Fitting a nanobody to a HIT domain-containing protein

How does a binder satisfy a site that is oily in one place and polar right beside it? The target, a eukaryotic HIT domain-containing protein, presents isoleucines and phenylalanines near an aspartate, an asparagine and histidines. Covering hydrophobic surface generally pays, but polar groups stripped of water need new hydrogen-bond partners.

The target sequence: MADSEKEATEAPTIFDKIIKKEIPSTVVYEDDKVLAFRDIAPQAPTHILIIPKIKDGLSGLSKAEERHVEILGHLLYIAKLVAKQEGLGDGFRIVINDGNDAGQSVYHLHVHLLGGRQMNWPPG

The starting nanobody (VHH): QLQLVESGGGLVQAGGSLRLSCTASGSTPPMGWFRQGPGKEREFVAYIFLADGSTYYADSVKGRFTISRDNAKNTLYLQMNSLKSEDTAVYYCAAANSWSLDDAVWGKGTRVTVSS

Structure prediction before any mutation:
């Protein structure tokens, strides 16, 4: 059984249910620290969300501290690994939205991996 | 120009019931209910998966709340039974196409106050 992170007073998010497999998702990669799964309504032919399984105060990128450097690096490495598995050799984009102006609505750090088409510039 | 309008909030005694409604004016159907208590982050309450109608609930409301949709009216409902003081919050519906809700449109919210 997962250990309790109940000392945090933060409200649960829908990602907690996905991590616990209580909401079905299409998992494309998982290790002891990271879960990558397909989004329900993709914004590109490949659209994958990559999240840390333990929130550890990471409600968003702006909450990161020096002790989080390793998990942040791992998230980016997994994005690269998944991009290769998904056949995105011609290119991909990653997006992290932080805060209201960036449209963040689930306050659990997540990395969007997008690919399989020409991406527009500028973003957003 | 998607707009969401929640209704049905109010003051109710513990143990009572309320039914919330959320009507969307655009093509993206509303899919979930969320709530925000004083000084807290917005939290997940209930979700209905558009593809097969499967429903999912936060542990704190499971067995007491029921989410449903009327597709013809583009309206999402939340039936709230056996209300507790900890259910006091502003309740929001959302229309979104992503688990992240980064593309979500939110309603203005409807206040639910549960008195003991």
């Amino acid at each position: 059984m997962a250990d309790s992170e109940k000392e945090a007073t933060e409200a649960p998010t829908i990602f907690d249910k996905i991590i616990k497999k209580e909401i079905p998702s299409t998992v494309v990669y998982e290790d002891d620290k990271v879960l990558a799964f397909r989004d329900i309504a993709p914004q590109a032919p490949t659209h994958i969300l990559i999240i840390p399984k333990i929130k550890d105060g990471l409600s968003g990128l702006s909450k990161a501290e020096e002790r989080h450097v390793e998990i942040l690096g791992h998230l980016l490495y997994i994005a690269k690994l998944v991009a290769k598995q998904e056949g995105l050799g011609d290119g991909f984009r990653i997006v992290i939205n932080d805060g209201n102006d960036a449209g963040q609505s689930v306050y659990h750090l997540h990395v969007h991996l997008l690919g399989g088409r020409q991406m527009n510039w500028p973003p957003g | 120009q998607l707009q969401l309008v929640e209704s049905g909030g109010g003051l109710v005694q513990a143990g009572g019931s309320l039914r919330l409604s959320c009507t969307a004016s655009g093509s993206t159907p509303p899919m979930g209910w969320f709530r925000q208590g004083p000084g807290k982050e917005r939290e997940f309450v209930a979700y209905i998966f558009l593809a097969d109608g499967s429903t999912y609930y936060a542990d704190s409301v499971k067995g007491r709340f029921t989410i449903s949709r009327d597709n013809a009216k583009n309206t999402l409902y939340l039936q709230m039974n056996s209300l507790k003081s900890e259910d006091t919050a502003v309740y929001y519906c959302a229309a979104a196409n992503s688990w992240s809700l980064d593309d979500a449109v939110w309603g203005k919210g409807t206040r639910v106050t549960v008195s003991s």

Every structure and change in binding here is computed, with nothing measured. Numbering runs sequentially along each chain and follows no antibody scheme.

In the starting model, the binder's loop from N97 to D102 lies across this mixed surface, while its F44, Y47 and Y56 cover a patch formed by target T13, I14, I23 and P24. Each design is made from, and ranked against, the running best, initially the starting nanobody.

1. Q: Up, down, or flat: predicted binding after N97F/W99Y? A: Down. Binder N97 makes a backbone hydrogen bond with target A41, and binder W99 rests against target I14, I18, I23, F37, D39 and I40. The variant cannot be placed reliably, so its contacts are unknown. Tyrosine may fit that hydrophobic patch poorly, but either substitution could be responsible.

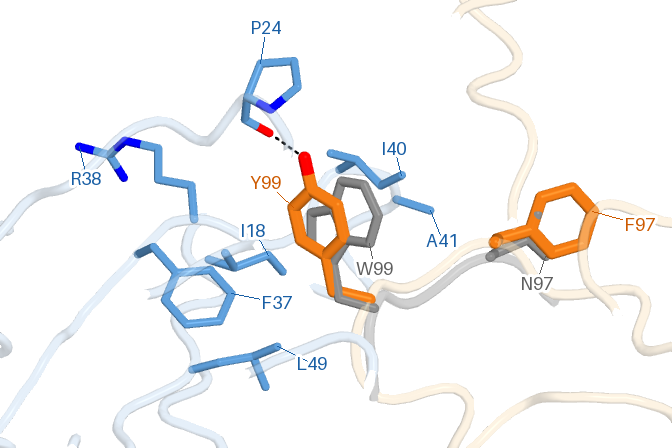
N97F/W99Y near target I18, F37, I40 and A41, with old side chains gray, new ones orange and target residues blue. In every panel, a dashed line is a polar contact in that particular model; only those that persist from model to model count as bonds in the text.

2. Q: Is the S100M variant a stronger binder? A: No, it is predicted to be weaker. Binder S100 sits against target L49 and H110, and with methionine there the model finds no convincing arrangement. Methionine might suit a leucine neighbour chemically, but the space is probably too small for it.

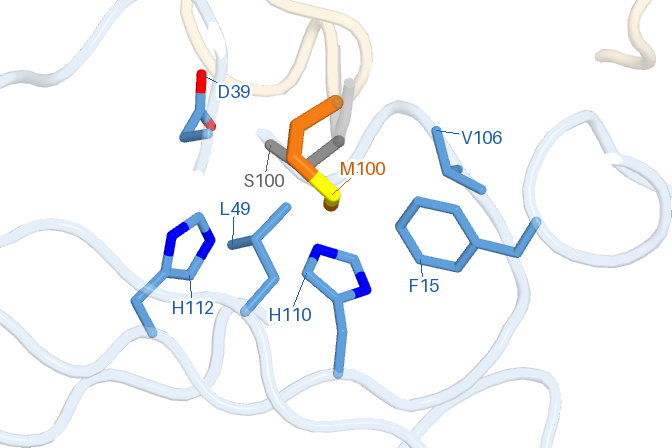
S100M with target F15, L49, H110 and H112.

3. Q: Is W99E tolerated without loss of affinity? A: No, predicted affinity is lost. The tryptophan's broad cover of the target's isoleucines and F37 gives way to an uncertain placement. A carboxylate is presumably costly to bury among hydrocarbons, especially beside the negative charge of target D39.

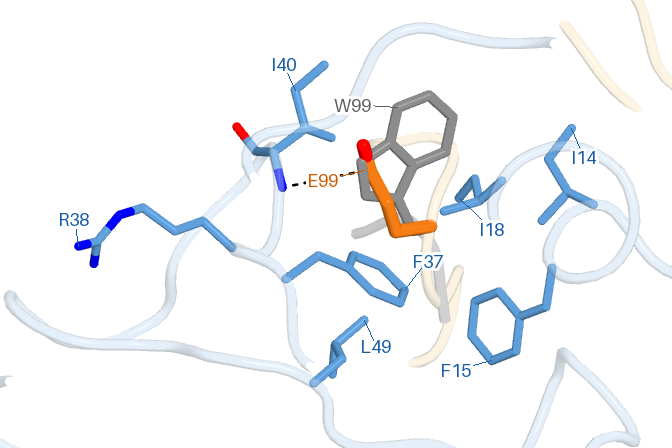
W99E with target I14, I18, F37 and I40.

4. Q: What does D102T do to the interaction with the target? A: It loosens the modelled interaction. Binder D102 hydrogen-bonds to the target's N97, H110 and H112, whereas the threonine variant has no dependable fit. Neutral and branched close to the backbone, threonine likely cannot reproduce the way a carboxylate accepts bonds from several directions.

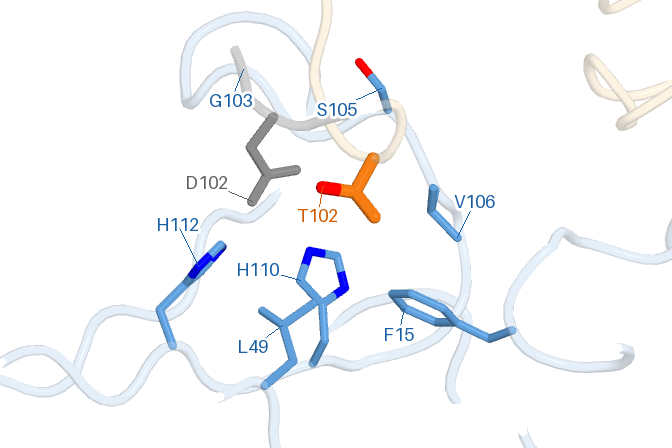
D102T, overlaid on the earlier design's pose, with target S105, H110 and H112.

5. Q: Does the S100W variant hold on to the target more tightly? A: Seemingly not; its predicted grip loosens. An indole replaces the small serine beside target L49 and H110, and no clear binding mode emerges. As with methionine, crowding is the plausible cause.

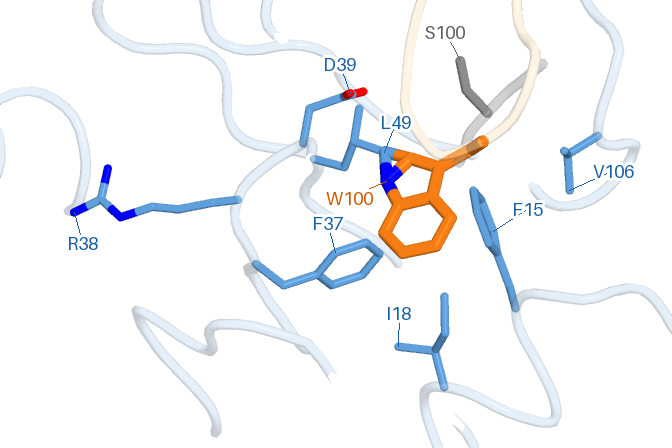
S100W with target F15, F37, D39 and L49.

6. Q: Could you say whether A104H is a favourable change for binding the target? A: It is computed to be unfavourable. Binder A104 has no consistent partner on the target, yet the histidine variant cannot be positioned with confidence. The contacts do not explain this loss.

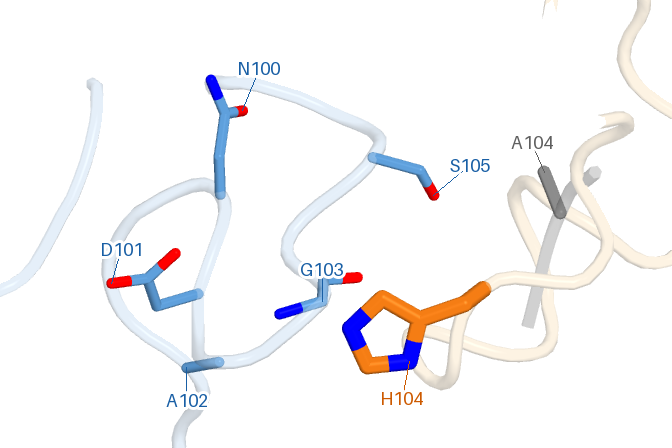
A104H with target D101, A102, G103 and S105.

7. Q: Does predicted binding go up, go down or stay flat after W99I/L101F? A: Up, by a lot. Binder I99 gives up the tryptophan's packing with target I23 and D39, but keeps I14, I18, F37, I40 and the backbone hydrogen bond to D39. Binder F101 retains the leucine's backbone bond to target S105 and loses its contact with V106. Elsewhere, binder F44 leaves target T13, and binder W106 loses its hydrogen bond to target S105. Lost contacts hardly explain a gain; perhaps the compact isoleucine lets the loop seat more comfortably, though neither substitution can take the credit alone. Both carry forward in the new running best.

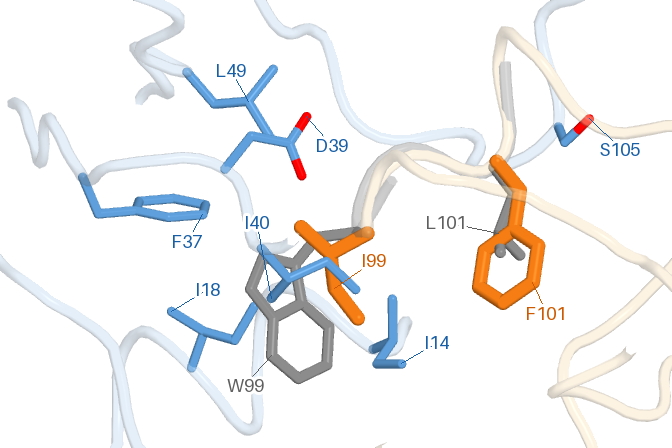
W99I/L101F with target I14, I18, F37, I40 and S105.

8. Q: Does S98M make a stronger binder? A: No, a far weaker one is predicted. Binder S98 hydrogen-bonds to target D39, and the methionine variant settles into no trustworthy pose. Methionine is larger and has no hydroxyl, so it may crowd the aspartate while depriving it of a partner.

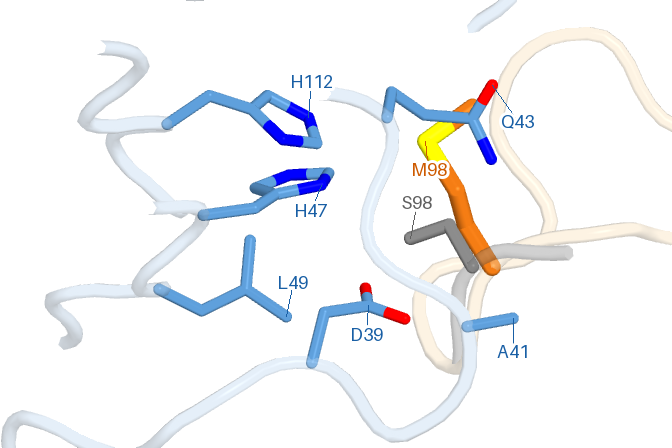
S98M with target D39, A41, Q43 and H47.

9. Q: Is F101W tolerated without loss of affinity? A: No, modelled affinity falls. Binder W101 keeps the backbone bond to target S105 and adds packing against V106, while binder K40 gains a salt bridge to target E7. These contacts leave the decline unexplained, and remind us that touching more of the target need not improve a design.

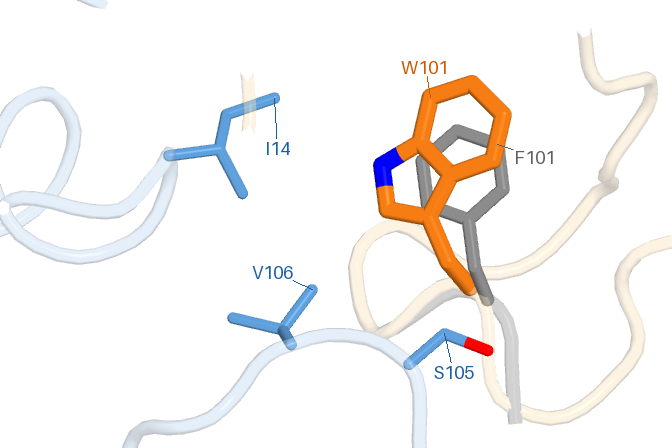
F101W with target I14, S105 and V106.

10. Q: What does S100T/D102E do to the interaction? A: It greatly loosens the predicted interaction. Binder S100 and D102 both meet target H110, with D102 also bonded to target N97 and H112; the variant's placement is unresolved. Each substitution adds just one carbon and keeps the functional group, which suggests a tight geometric requirement at one or both positions.

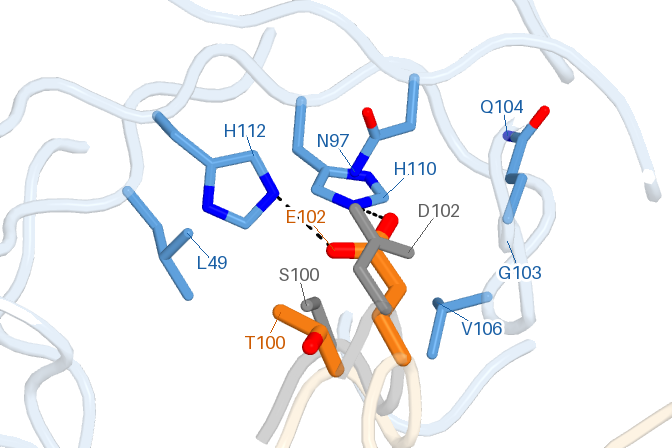
S100T/D102E with target L49, N97, H110 and H112.

11. Q: Does the N97L/S98L variant hold the target more tightly? A: Seemingly not; its computed grip is much looser. The original residues hydrogen-bond to target A41 and D39 respectively, and the leucine pair yields no credible complex. Losing the serine hydroxyl would fit the result of design 8, although N97L may contribute too.

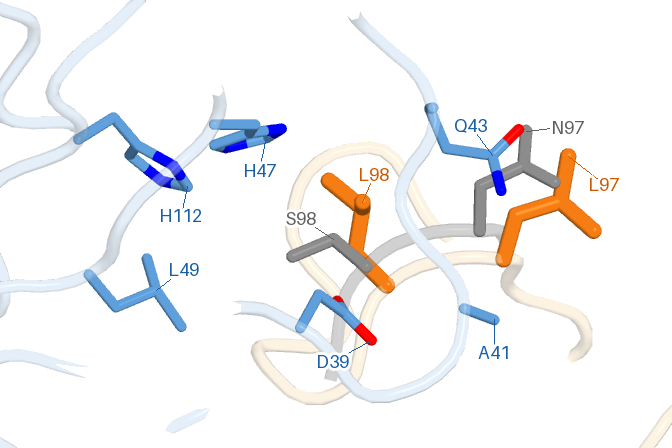
N97L/S98L with target D39, A41 and Q43.

12. Q: May I ask whether S98R is a favourable change for binding? A: It is strongly unfavourable in the prediction. Arginine could in principle replace the serine's hydrogen bond to target D39 with a salt bridge, but no reliable structure supports that. A complementary charge probably helps little when the side chain is too long for the space.

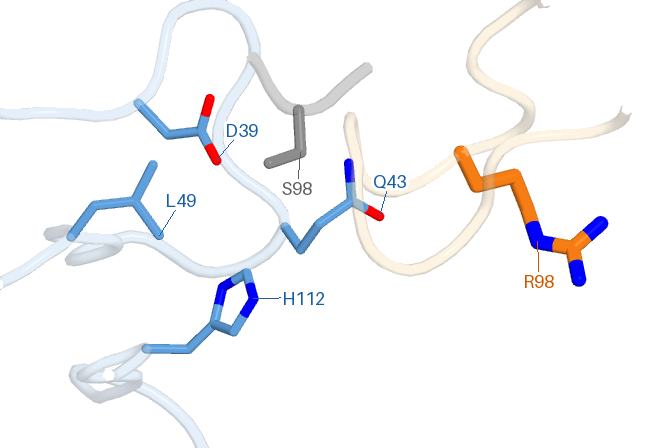
S98R, overlaid on the earlier design's pose, with target D39, Q43, L49 and H112.

13. Q: Up, down, or flat: expected binding after N97D/D103G? A: About flat. Binder D97 loses the asparagine's packing against target A41 but keeps the bond between their backbones. Binder D103 only grazes target Q43, and its replacement, glycine, makes a backbone hydrogen bond with the target's own G103. Binder S100 also picks up target F15. Gains and losses may cancel, and neither substitution is carried forward.

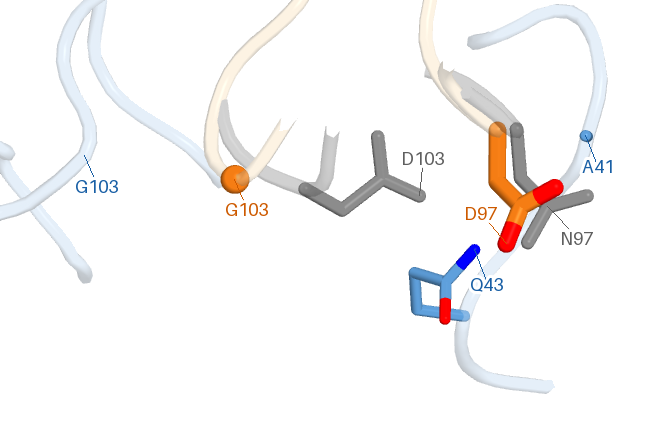
N97D/D103G with target A41, Q43 and G103.

14. Q: Is the N97E/F101W variant a stronger binder? A: No, it is modelled as much weaker. In the running best, these positions make backbone bonds to target A41 and S105; the variant is too uncertain to assign contacts. F101W alone does harm in design 9, and the larger drop here suggests that glutamate adds a cost, at least in this combination.

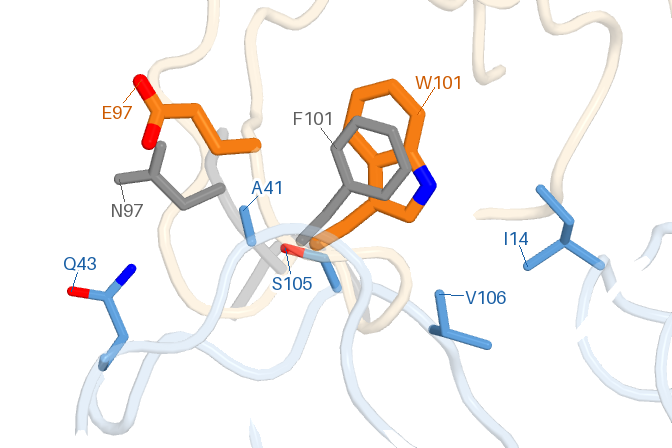
N97E/F101W with target A41, Q43, S105 and V106.

15. Q: Is F49Y/Y56R tolerated without loss of affinity? A: No, predicted affinity drops sharply. Outside the central loop, binder F49 leans on target I40, and binder Y56 on target I23 and P24. With both replaced, the model has no firm answer for where the binder sits. An added hydroxyl or a charged arginine may suit these nonpolar surfaces poorly, but their effects cannot be separated.

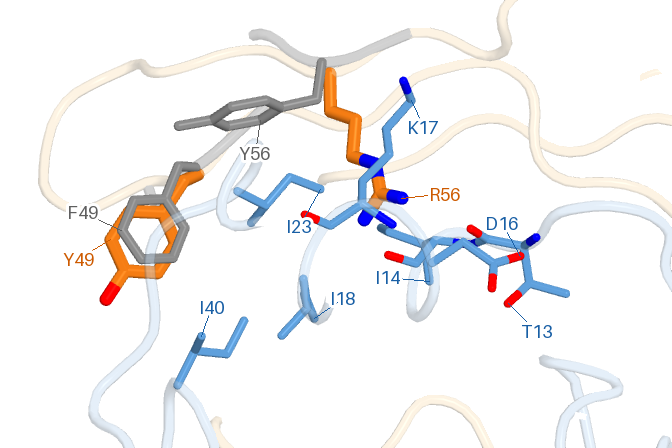
F49Y/Y56R, overlaid on the earlier design's pose, with target K17, I23 and I40.

16. Q: What does I99L do to the interaction with the target? A: It loosens the computed interaction. Leucine still touches target I18 and I40 and keeps the backbone bond to D39, but loses the isoleucine's contacts with I14 and F37. Because the two residues are isomers, the position of the branch seems to decide how well the patch is filled.

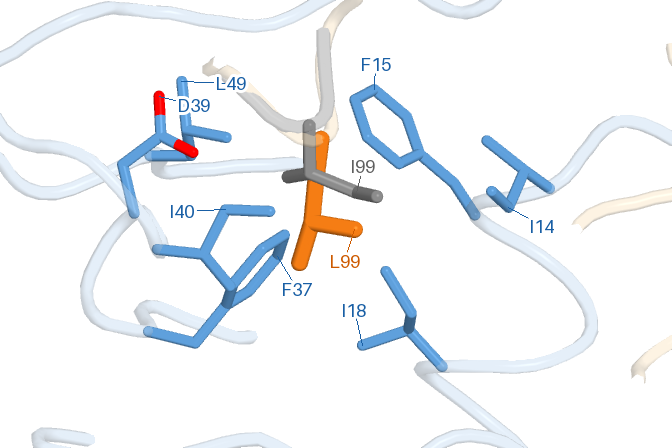
I99L with target I14, I18, F37 and I40.

17. Q: Does the F49D variant hold on to the target more tightly? A: Seemingly yes; its predicted grip tightens. The phenylalanine's contact with target I40 disappears, and aspartate finds no lasting partner. Elsewhere, binder K40 forms a salt bridge with target E7, perhaps through a small shift in how the binder sits. That bridge also appears in design 9, which fares worse, so it is at best a partial explanation. F49D joins the running best.

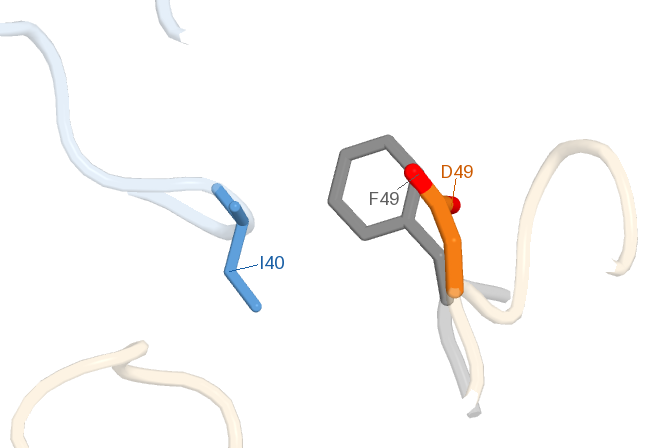
F49D with target I40.

18. Q: Could you say whether I99W/D102T is a favourable change for binding? A: It is predicted to be very unfavourable. It replaces both the isoleucine on the target's hydrophobic patch and the aspartate bonded to target N97, H110 and H112, leaving no well-defined complex. D102T is harmful alone in design 4, and the return of tryptophan may add to the damage.

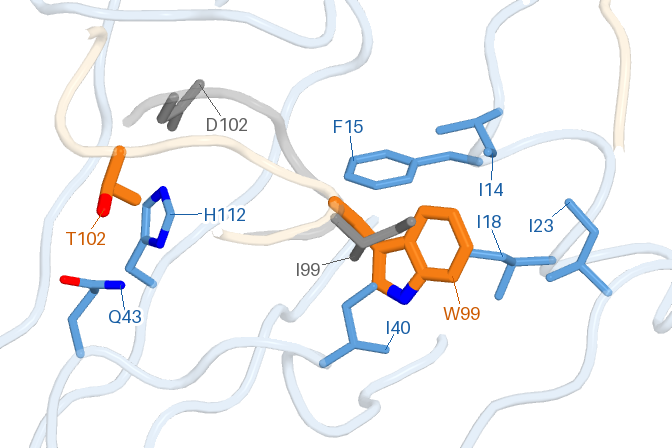
I99W/D102T with target I14, I18, I40 and H112.

The best of the series is design 17, which carries F49D/W99I/L101F. It ranks far above the start in predicted binding, and its interface is modelled with moderate confidence.

Its sequence: QLQLVESGGGLVQAGGSLRLSCTASGSTPPMGWFRQGPGKEREFVAYIDLADGSTYYADSVKGRFTISRDNAKNTLYLQMNSLKSEDTAVYYCAAANSISFDDAVWGKGTRVTVSS

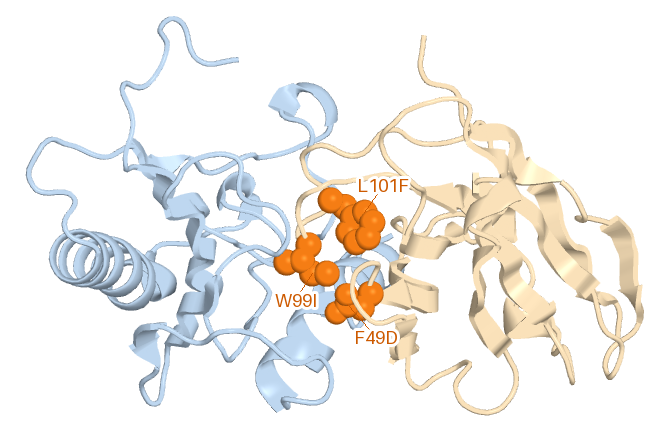
The whole final complex, with the target pale blue, the binder pale orange and side chains that differ from the start as orange spheres.

So what does this target want from a binder? The predictions favour a closely fitted loop. At binder position 99 they favour a hydrophobic side chain shaped to meet target I14, I18, F37 and I40, with isoleucine ahead of leucine. On either side they favour serine: binder S98 to hydrogen-bond with target D39, and binder S100 to fit against target L49 and H110. At 102 they favour aspartate, facing target N97, H110 and H112. Binder positions 97 and 101 bond through the backbone to target A41 and S105. Asparagine serves at 97, as does aspartate when paired with D103G, and phenylalanine beats tryptophan at 101.

Around that loop, the best model keeps the binder's aromatic F44, Y47 and Y56 over target T13, I14, I23 and P24, with salt bridges from binder D59 to target K17 and from binder K40 to target E7. Aspartate is preferred to phenylalanine at binder position 49, despite having no steady contact. The predictions argue against bulky residues at binder positions 98 and 100, glutamate at 99, threonine at 102 and histidine at 104, and against assuming that a conservative substitution within the loop is harmless.